# Fitting a nanobody to a charged helical site on a DNA methyltransferase

The site on this Cellvibrionaceae DNA methyltransferase posed a mixed chemical problem. A helix and its neighbouring loop presented aromatic and aliphatic side chains among acidic and basic ones, so a binder had to cover greasy surface without burying unpaired charges.

Target sequence, possibly a single domain: MTLPSSLAPFSQRVITLLQSVPYGRVATYGAIAAAAGSPRAARQVVRLLHACSDKYQLPWHRIVNRDGEIVLSDEASRWRQARLLEAEGVSVDARGRVDLPRFGWQPPG

Starting nanobody: QLQLVESGGGLVQAGGSMRLSCAASRNIIDYIFGWHRQAPGKQRELVAKIRRDITDYADSVKGRFTISRDNTKNTVYLQMNSLKVEDTAVYYCAAFSIKSGSDYWGQGTQVTVSS

The two are predicted to dock like this:
């Protein structure tokens, strides 16, 4: 996929890393931020997911917080994320938690 | 398109029982179902989910509520026992297609538990 040159370099790295999260695995917002070069920028990863997931067909459902929790603001979105993960074989409990030791993926870099 | 219609809600006294039904417009074998509820002024929350024979429940309803499915009737149920005033909410049925990745929501049924 071709990213526009007008995107900031950090944003381009984040989008590329997000697209790399494998089917059936999850990554954390912080791990993506760190791999993109700014380990304290997890909030920027959240912002990019919100702004760009539809546009770049990002696997937004594969991103969880550091505790493995689904943290979207509304229940319909949390339900959908959990179900997309379960369709990929990732177990999600009723609290919206994923077992990171089993399903976590560490991005390269 | 999958259509979901909830029924069975109404008024019930605390300590009582009620069964909700979620009738689907087509075969449900490849869907994951959930019952959600939204009390006045609160966020909607997942109460129970079922995939095939595997069930899971919110802590607040464990031991009191049972989700089940009847594939021959294309219907999912929520049996609610030992009802509490705190269970008062609009209850929504949700379905997710494993194959297509689409989800579907019913319009909800009101459950009111009086003391």
């Amino acid at each position: 996929m071709t990213l526009p040159s007008s995107l900031a370099p950090f944003s381009q790295r984040v989008i590329t890393l997000l697209q790399s999260v494998p089917y059936g695995r999850v990554a954390t917002y912080g791990a993506i931020a760190a791999a993109a070069g700014s380990p304290r920028a997890a909030r920027q990863v959240v912002r990019l997911l919100h702004a760009c997931s539809d546009k770049y067909q990002l696997p937004w459902h594969r991103i969880v917080n550091r505790d493995g929790e689904i943290v979207l603001s509304d229940e319909a979105s949390r339900w959908r994320q959990a179900r997309l993960l379960e369709a990929e074989g990732v177990s999600v409990d009723a609290r919206g938690r994923v077992d990171l030791p089993r399903f976590g993926w560490q991005p390269p870099g | 398109q999958l259509q979901l219609v909830e029924s069975g809600g109404g008024l019930v006294q605390a300590g009582g029982s009620m069964r909700l039904s979620c009738a689907a417009s087509r075969n449900i074998i490849d869907y994951i179902f959930g019952w959600h509820r939204q009390a006045p002024g609160k966020q909607r929350e997942l109460v129970a989910k079922i995939r095939r024979d595997i069930t899971d429940y919110a802590d607040s309803v464990k031991g009191r509520f049972t989700i089940s499915r009847d594939n021959t009737k294309n219907t999912v149920y929520l049996q609610m026992n030992s009802l509490k005033v705190e269970d008062t909410a609009v209850y929504y049925c949700a379905a997710f297609s494993i194959k297509s990745g689409s989800d579907y929501w019913g319009q909800g049924t009101q459950v009111t538990v009086s003391s």

All structures and binding effects here were computed, not measured. Numbering is sequential along each chain and follows no antibody scheme.

In the starting model, binder His36, Leu46, Ala94, Phe96, Asp103 and Trp105 surrounded Trp79 of the target helix. Binder Lys49, Asp59 and Asp103 formed salt bridges with target Glu86, Arg95 and Arg80, respectively. A script made each variant from the working design, meaning the best one found so far.

## Ala94Ile and Gly101Val

With Ala94Ile and Gly101Val present in CDR3, the binder's hold was predicted to loosen. Binder Ala94 had rested against target Trp79, and the Gly101 backbone had hydrogen-bonded to target Arg80. The variant could not be placed reliably. Either branched side chain might have crowded its surroundings, but their effects could not be separated.

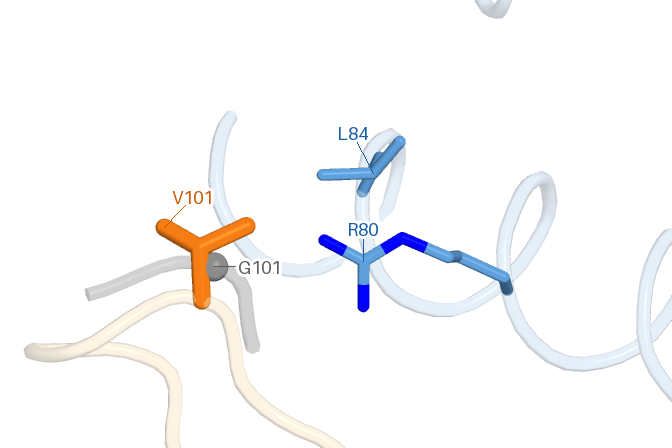
Gly101Val near target Arg80 and Leu84, with the old residue gray, the new one orange and the target's residues blue. Throughout, dashed lines are the polar contacts of just the one model drawn; some don't hold up in repeat predictions, and the text doesn't count them.

## Gly101Pro

Relative to the working design, Gly101Pro made the nanobody a poorer predicted binder. No dependable binding geometry emerged. Proline restricts the backbone and lacks an amide hydrogen, so it may have disturbed the CDR3 conformation that allowed the hydrogen bond to target Arg80.

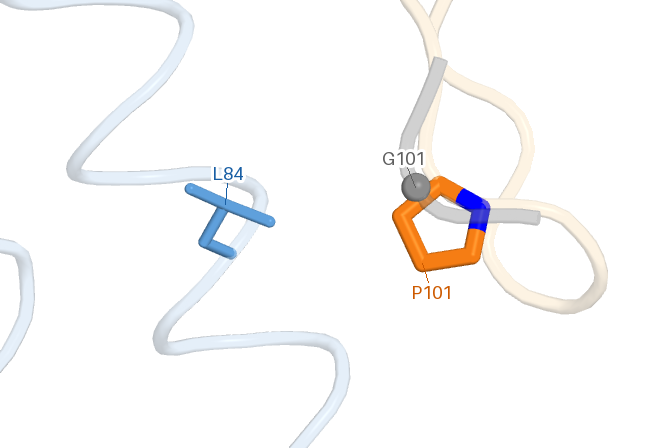
Gly101Pro beside target Leu84.

## Gly34Ile and Ala94Leu

The pair Gly34Ile and Ala94Leu fell far short of the working design in predicted binding. Gly34 in CDR1 had only grazed target Trp79, while binder Ala94 had packed against it. The new complex was uncertain, but I suspect the larger side chains took up room that the indole ring needed.

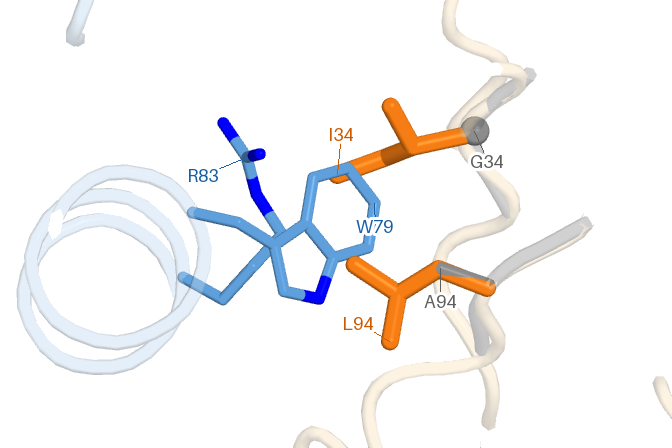
Gly34Ile and Ala94Leu laid onto the earlier design's pose, with target Trp79 and Arg83.

## Phe33Leu and Gly34Ala

Against the target, the Phe33Leu and Gly34Ala variant was predicted to perform worse than the working design. Both CDR1 residues had made only glancing contact with target Trp79, and the variant found no convincing placement, so contacts explained little. Losing the ring or adding the methyl might have altered the nanobody's own packing.

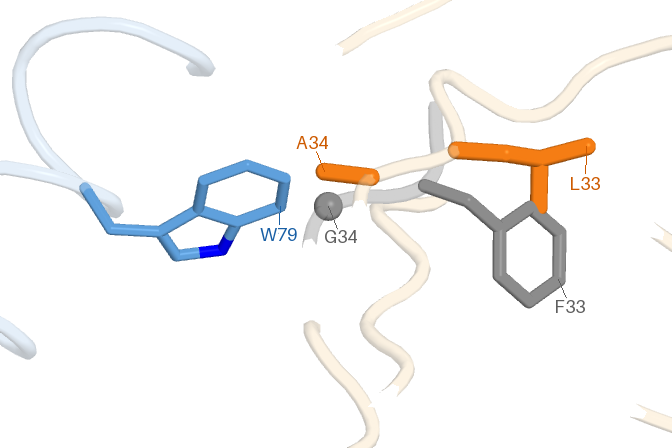
Phe33Leu and Gly34Ala near target Trp79.

## Ala94Asp

As I read the prediction, Ala94Asp was a large loss for binding. The binder's methyl group had lain against target Trp79. No trustworthy complex was obtained, but a carboxylate there would probably have had to shed water to sit beside a largely nonpolar ring.

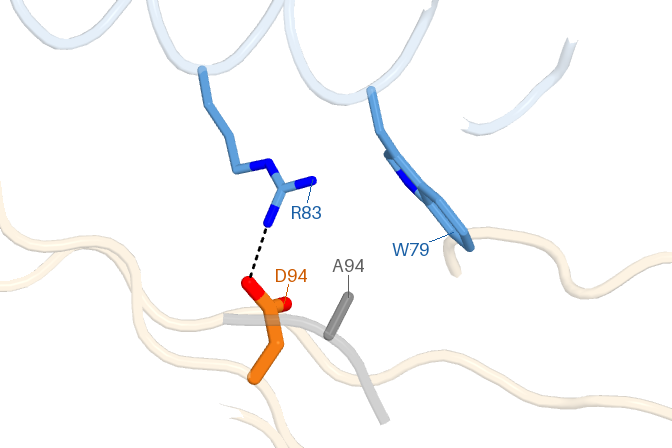
Binder Ala94Asp with target Trp79 and Arg83.

## Phe96Asn and Asp103Asn

Phe96Asn and Asp103Asn modified CDR3, and predicted affinity fell steeply. Phe96 had spanned target Trp79, Arg83 and Leu84, while Asp103 had touched Trp79 and paired with Arg80. The changes removed both an aromatic surface and a complementary charge. Either loss could have mattered, and the modelled complex was too uncertain to say more.

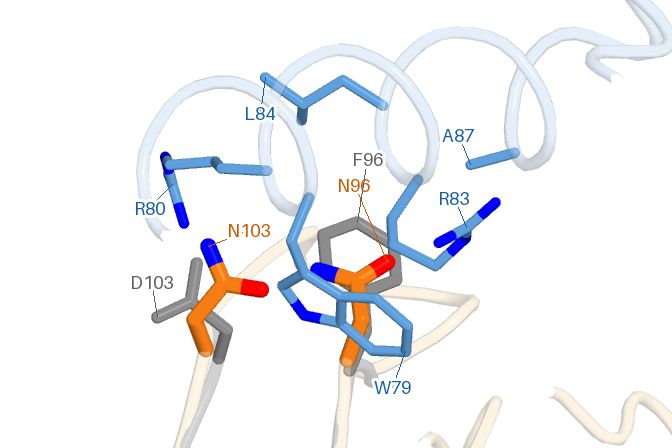
Phe96Asn and Asp103Asn laid onto the earlier design's pose, with target Trp79, Arg80, Arg83 and Leu84.

## Ser102Pro

With Ser102Pro in place, the binder's grip was expected to weaken greatly. Ser102 had scarcely reached target Arg80, so lost contact did not explain this, and the variant had no well-defined bound position. Proline may have bent CDR3 between Gly101 and Asp103, both of which engaged that arginine.

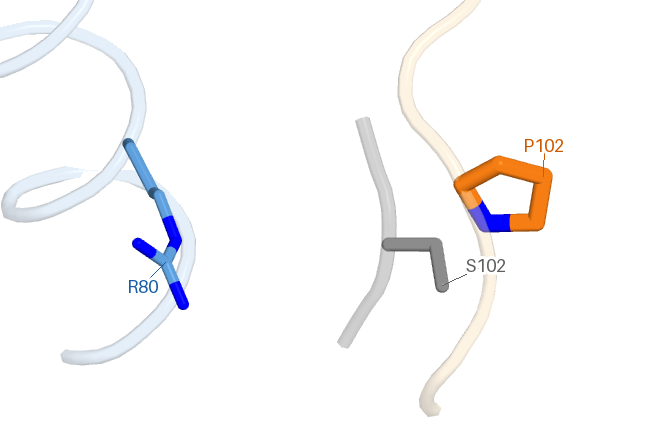
Ser102Pro near target Arg80.

## Asp56Tyr

Asp56Tyr gave a poorer predicted binder than the working design. Asp56 in CDR2 had touched Ala94 of the target loop and hydrogen-bonded to its backbone. The tyrosine could not be located with confidence, though its large, rigid ring may have fitted this spot badly.

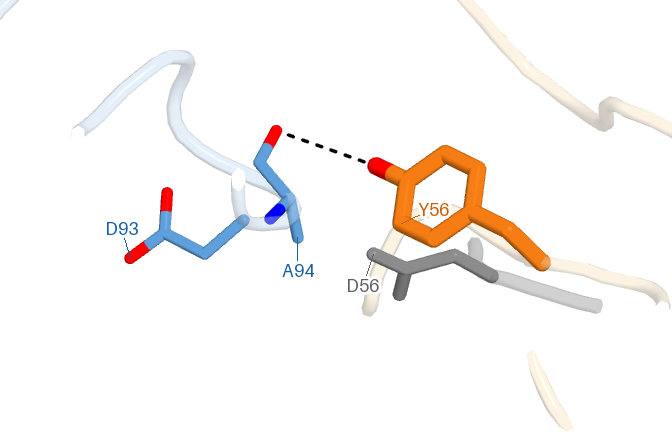
Asp56Tyr beside target Asp93 and Ala94.

## Ala94Phe and Asp103Tyr

Together, Ala94Phe and Asp103Tyr underperformed the working design by a wide computed margin. Both original residues had bordered target Trp79, and tyrosine could not replace the charge that paired with target Arg80. Without a credible complex, crowding and the lost salt bridge both remained plausible causes.

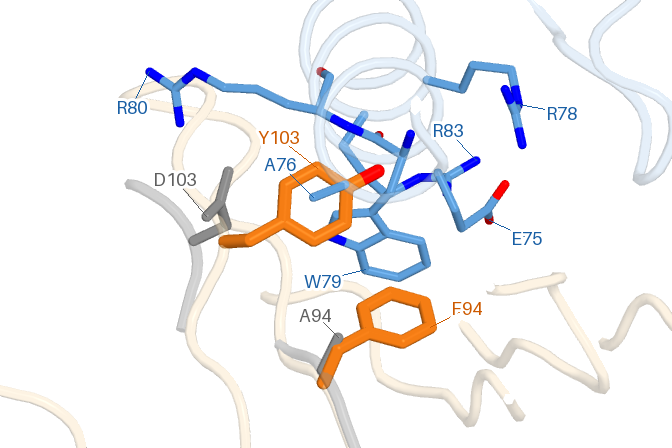
Ala94Phe and Asp103Tyr laid onto the earlier design's pose, with target residues including Trp79 and Arg80.

## Phe96Trp

The Phe96Trp variant was predicted to perform far worse than the working design. Phenylalanine had fitted among target Trp79, Arg83 and Leu84, whereas tryptophan yielded no reliable arrangement. Aromatic character was apparently not enough, and the bigger ring may have been the wrong shape for the space.

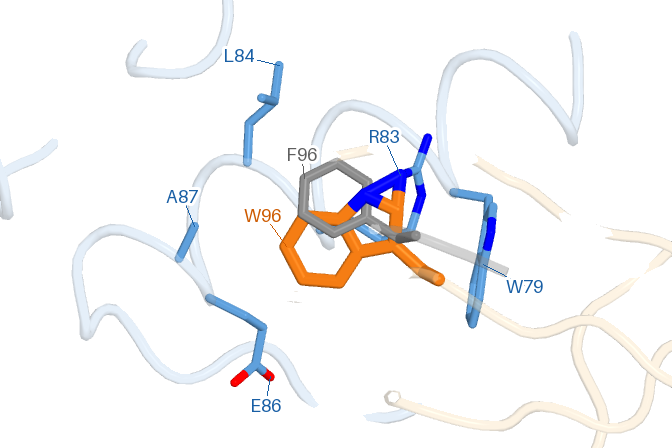
Phe96Trp among target Trp79, Arg83, Leu84, Glu86 and Ala87.

## Gly101His

By my reading, Gly101His was a gain for predicted binding. Histidine kept the backbone hydrogen bond to target Arg80 and added packing against Leu84 and Ala87, probably helping by covering nonpolar helix surface that glycine could not reach.

Elsewhere, binder Leu46 met target Ala94, binder Asp56 met target Asp93, and binder Asp103 exchanged its packing against target Trp79 for a hydrogen bond. This variant replaced the starting nanobody as the working design.

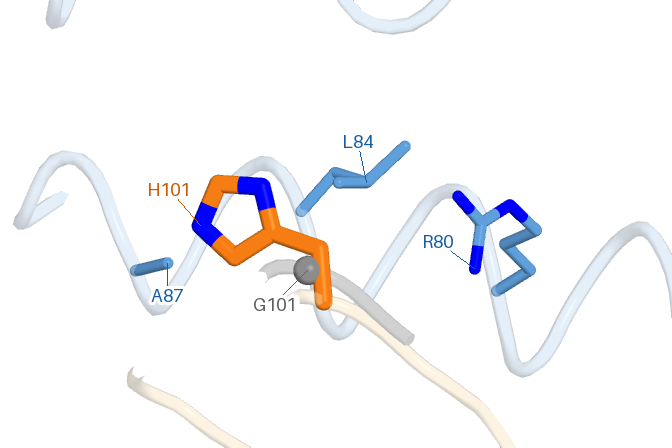
Gly101His with target Arg80, Leu84 and Ala87.

## Ile98Leu and Ser100Thr

CDR3 was next altered through Ile98Leu and Ser100Thr, and computed affinity rose. Ile98 had touched target Ala87 at the start but no longer did so consistently in the working design. Leucine restored that contact, while neither serine nor threonine at 100 steadily engaged the target. Leucine's different branching offered a possible explanation, but neither change was tested alone. Both were carried forward.

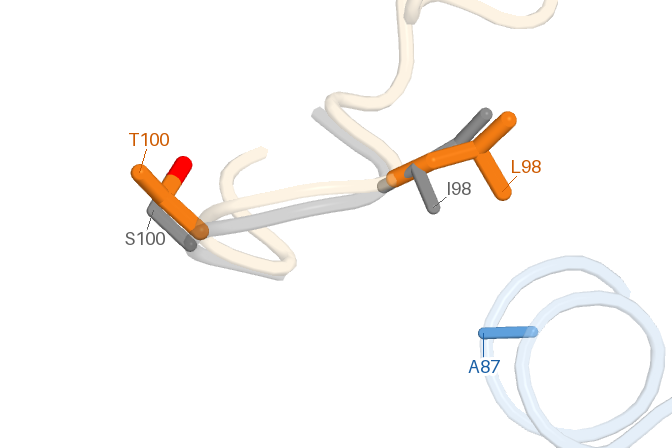
Ile98Leu and Ser100Thr with target Ala87.

## Asp56Glu and His101Asp

Once Asp56Glu and His101Asp were present, the modelled hold loosened sharply. Glu56 merely brushed the target loop, losing aspartate's packing and its hydrogen bond to target Ala94. Asp101 kept the contacts with target Arg80 and Leu84 but lost Ala87, and it put a charge beside nonpolar surface.

Binder Leu46 also left target Ala94, and binder Lys49 and Arg51 lost hydrogen bonds to the target backbone at Val92 and Glu86. Either change could have started this wider loosening.

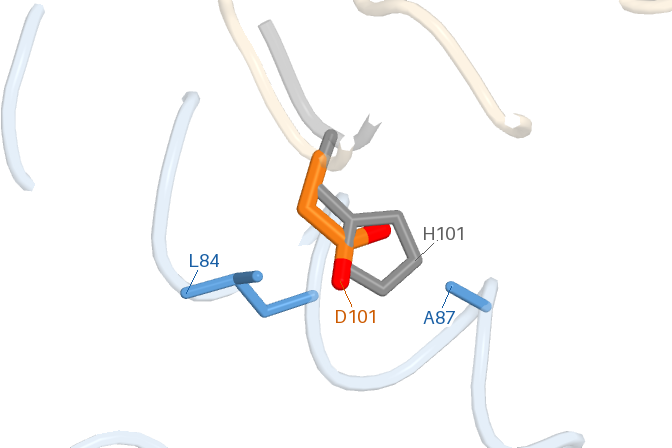
His101Asp beside target Leu84 and Ala87.

## Gly34Val

Compared with the working design, Gly34Val made a much poorer predicted binder. Glycine had only skimmed target Trp79, and the valine variant could not be positioned reliably. Every variant that enlarged this residue had lost ground, suggesting that glycine's contribution was the space it left.

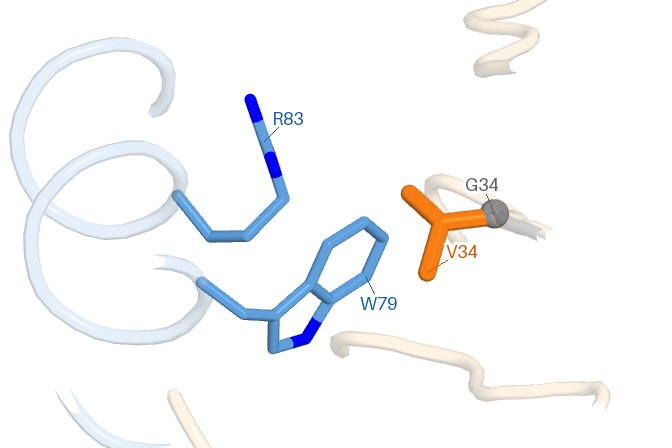
Gly34Val laid onto the earlier design's pose, with target Trp79 and Arg83.

## Arg51Tyr

Arg51Tyr stood far below the working design in predicted binding. This CDR2 arginine had hydrogen-bonded to the backbone of target Glu86. The variant's placement was unresolved, but tyrosine probably could not reproduce arginine's flexible reach or its attraction to an acidic neighbour.

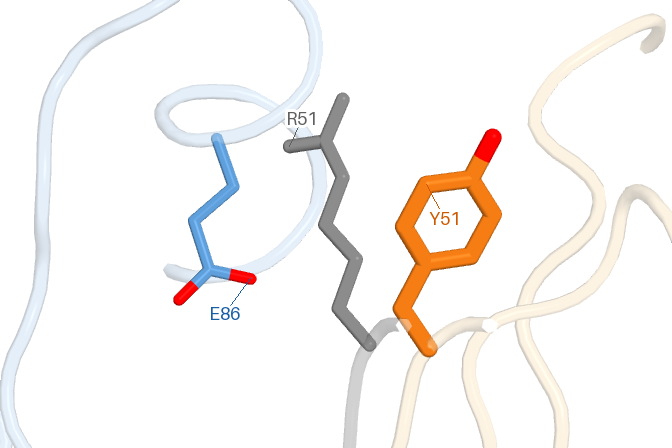
Arg51Tyr near target Glu86.

## Asp56Leu

Against the target, the Asp56Leu variant was predicted to perform better than the working design. Leucine gave up the hydrogen bond to target Ala94 but still packed against Asp93 and Ala94. I would infer that it relieved repulsion from target Asp93 while fitting more easily than tyrosine. Glutamate would have retained that repulsion.

Binder Lys49 gained packing against target Trp79 and Arg83 and lost its hydrogen bond to Val92. Binder Leu46 and His101 lost contact with target Ala94 and Ala87, respectively. The change was kept.

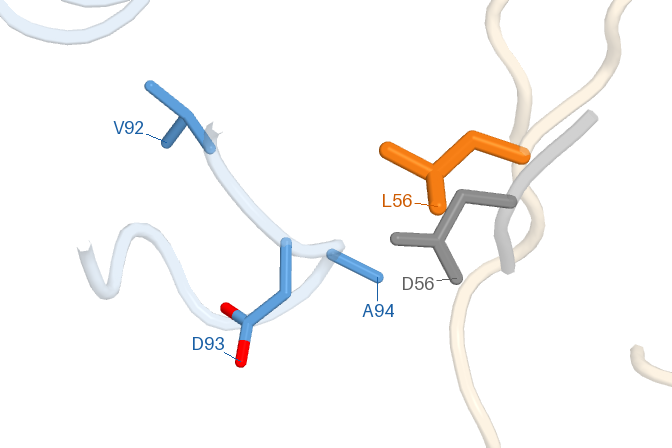
Asp56Leu with target Val92, Asp93 and Ala94.

## Asp103Glu

Asp103Glu lengthened a CDR3 side chain, and predicted affinity dropped a long way. Aspartate had hydrogen-bonded to target Trp79 and formed a salt bridge with Arg80. Glutamate still lay against Arg80 but made neither polar interaction, so the extra methylene apparently carried the same charge out of position.

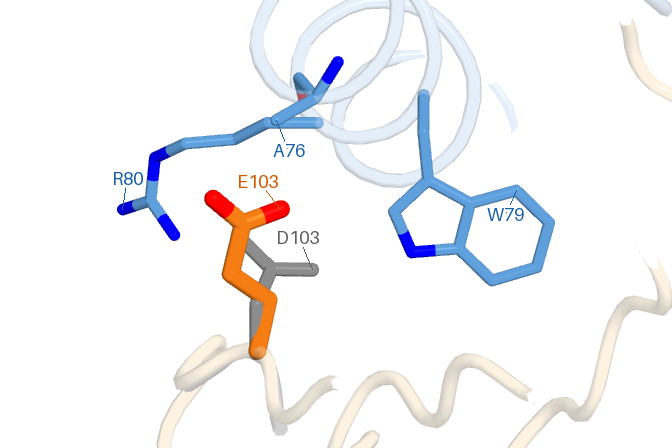
Asp103Glu with target Ala76, Trp79 and Arg80.

## Phe96Val

With Phe96Val present, the binder's hold was predicted to become much weaker. No secure model of the complex emerged. Valine is hydrophobic, but it was probably too short to bridge target Trp79, Arg83 and Leu84 as the phenyl ring had.

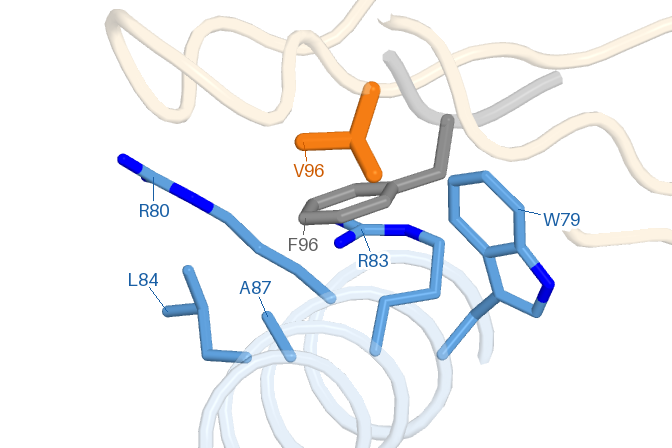
Phe96Val among target Trp79, Arg80, Arg83, Leu84 and Ala87.

## The resulting design

The best design overall carried Asp56Leu, Ile98Leu, Ser100Thr and Gly101His. Its predicted binding was far better than the starting nanobody's, although its interface was modelled with only moderate confidence.

Final sequence: QLQLVESGGGLVQAGGSMRLSCAASRNIIDYIFGWHRQAPGKQRELVAKIRRDITLYADSVKGRFTISRDNTKNTVYLQMNSLKVEDTAVYYCAAFSLKTHSDYWGQGTQVTVSS

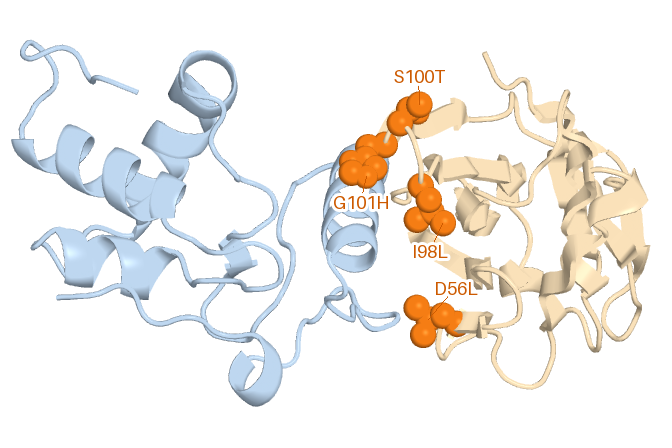
The whole final complex, with the target pale blue, the binder pale orange and the side chains that differ from the start as orange spheres.

## What this target wants from a binder

The predictions favored a close fit around target Trp79, with small residues at binder positions 34 and 94, phenylalanine at 96, and aspartate at 103 to engage both Trp79 and Arg80. They also favored keeping binder Arg51, which in the final model both hydrogen-bonded and formed a salt bridge with target Glu86. Framework His36, Leu46 and Trp105 completed the tryptophan's surroundings, and binder Lys49 and Asp59 supplied further salt bridges, though none of these was varied.

At the edges, the models preferred histidine at binder 101 against target Leu84, and a medium-sized aliphatic residue at 56 against target Asp93 and Ala94. Binder Leu98 and Thr100 were supported only as a pair, and neither made a steady contact in the final model.

The predictions argued against bulk at 34, bulk or negative charge at 94, proline at 101 or 102, and tyrosine at 51 or 56. At 96 and 103 even chemically similar replacements fared much worse, suggesting that this site demanded a particular side-chain size as well as suitable chemistry.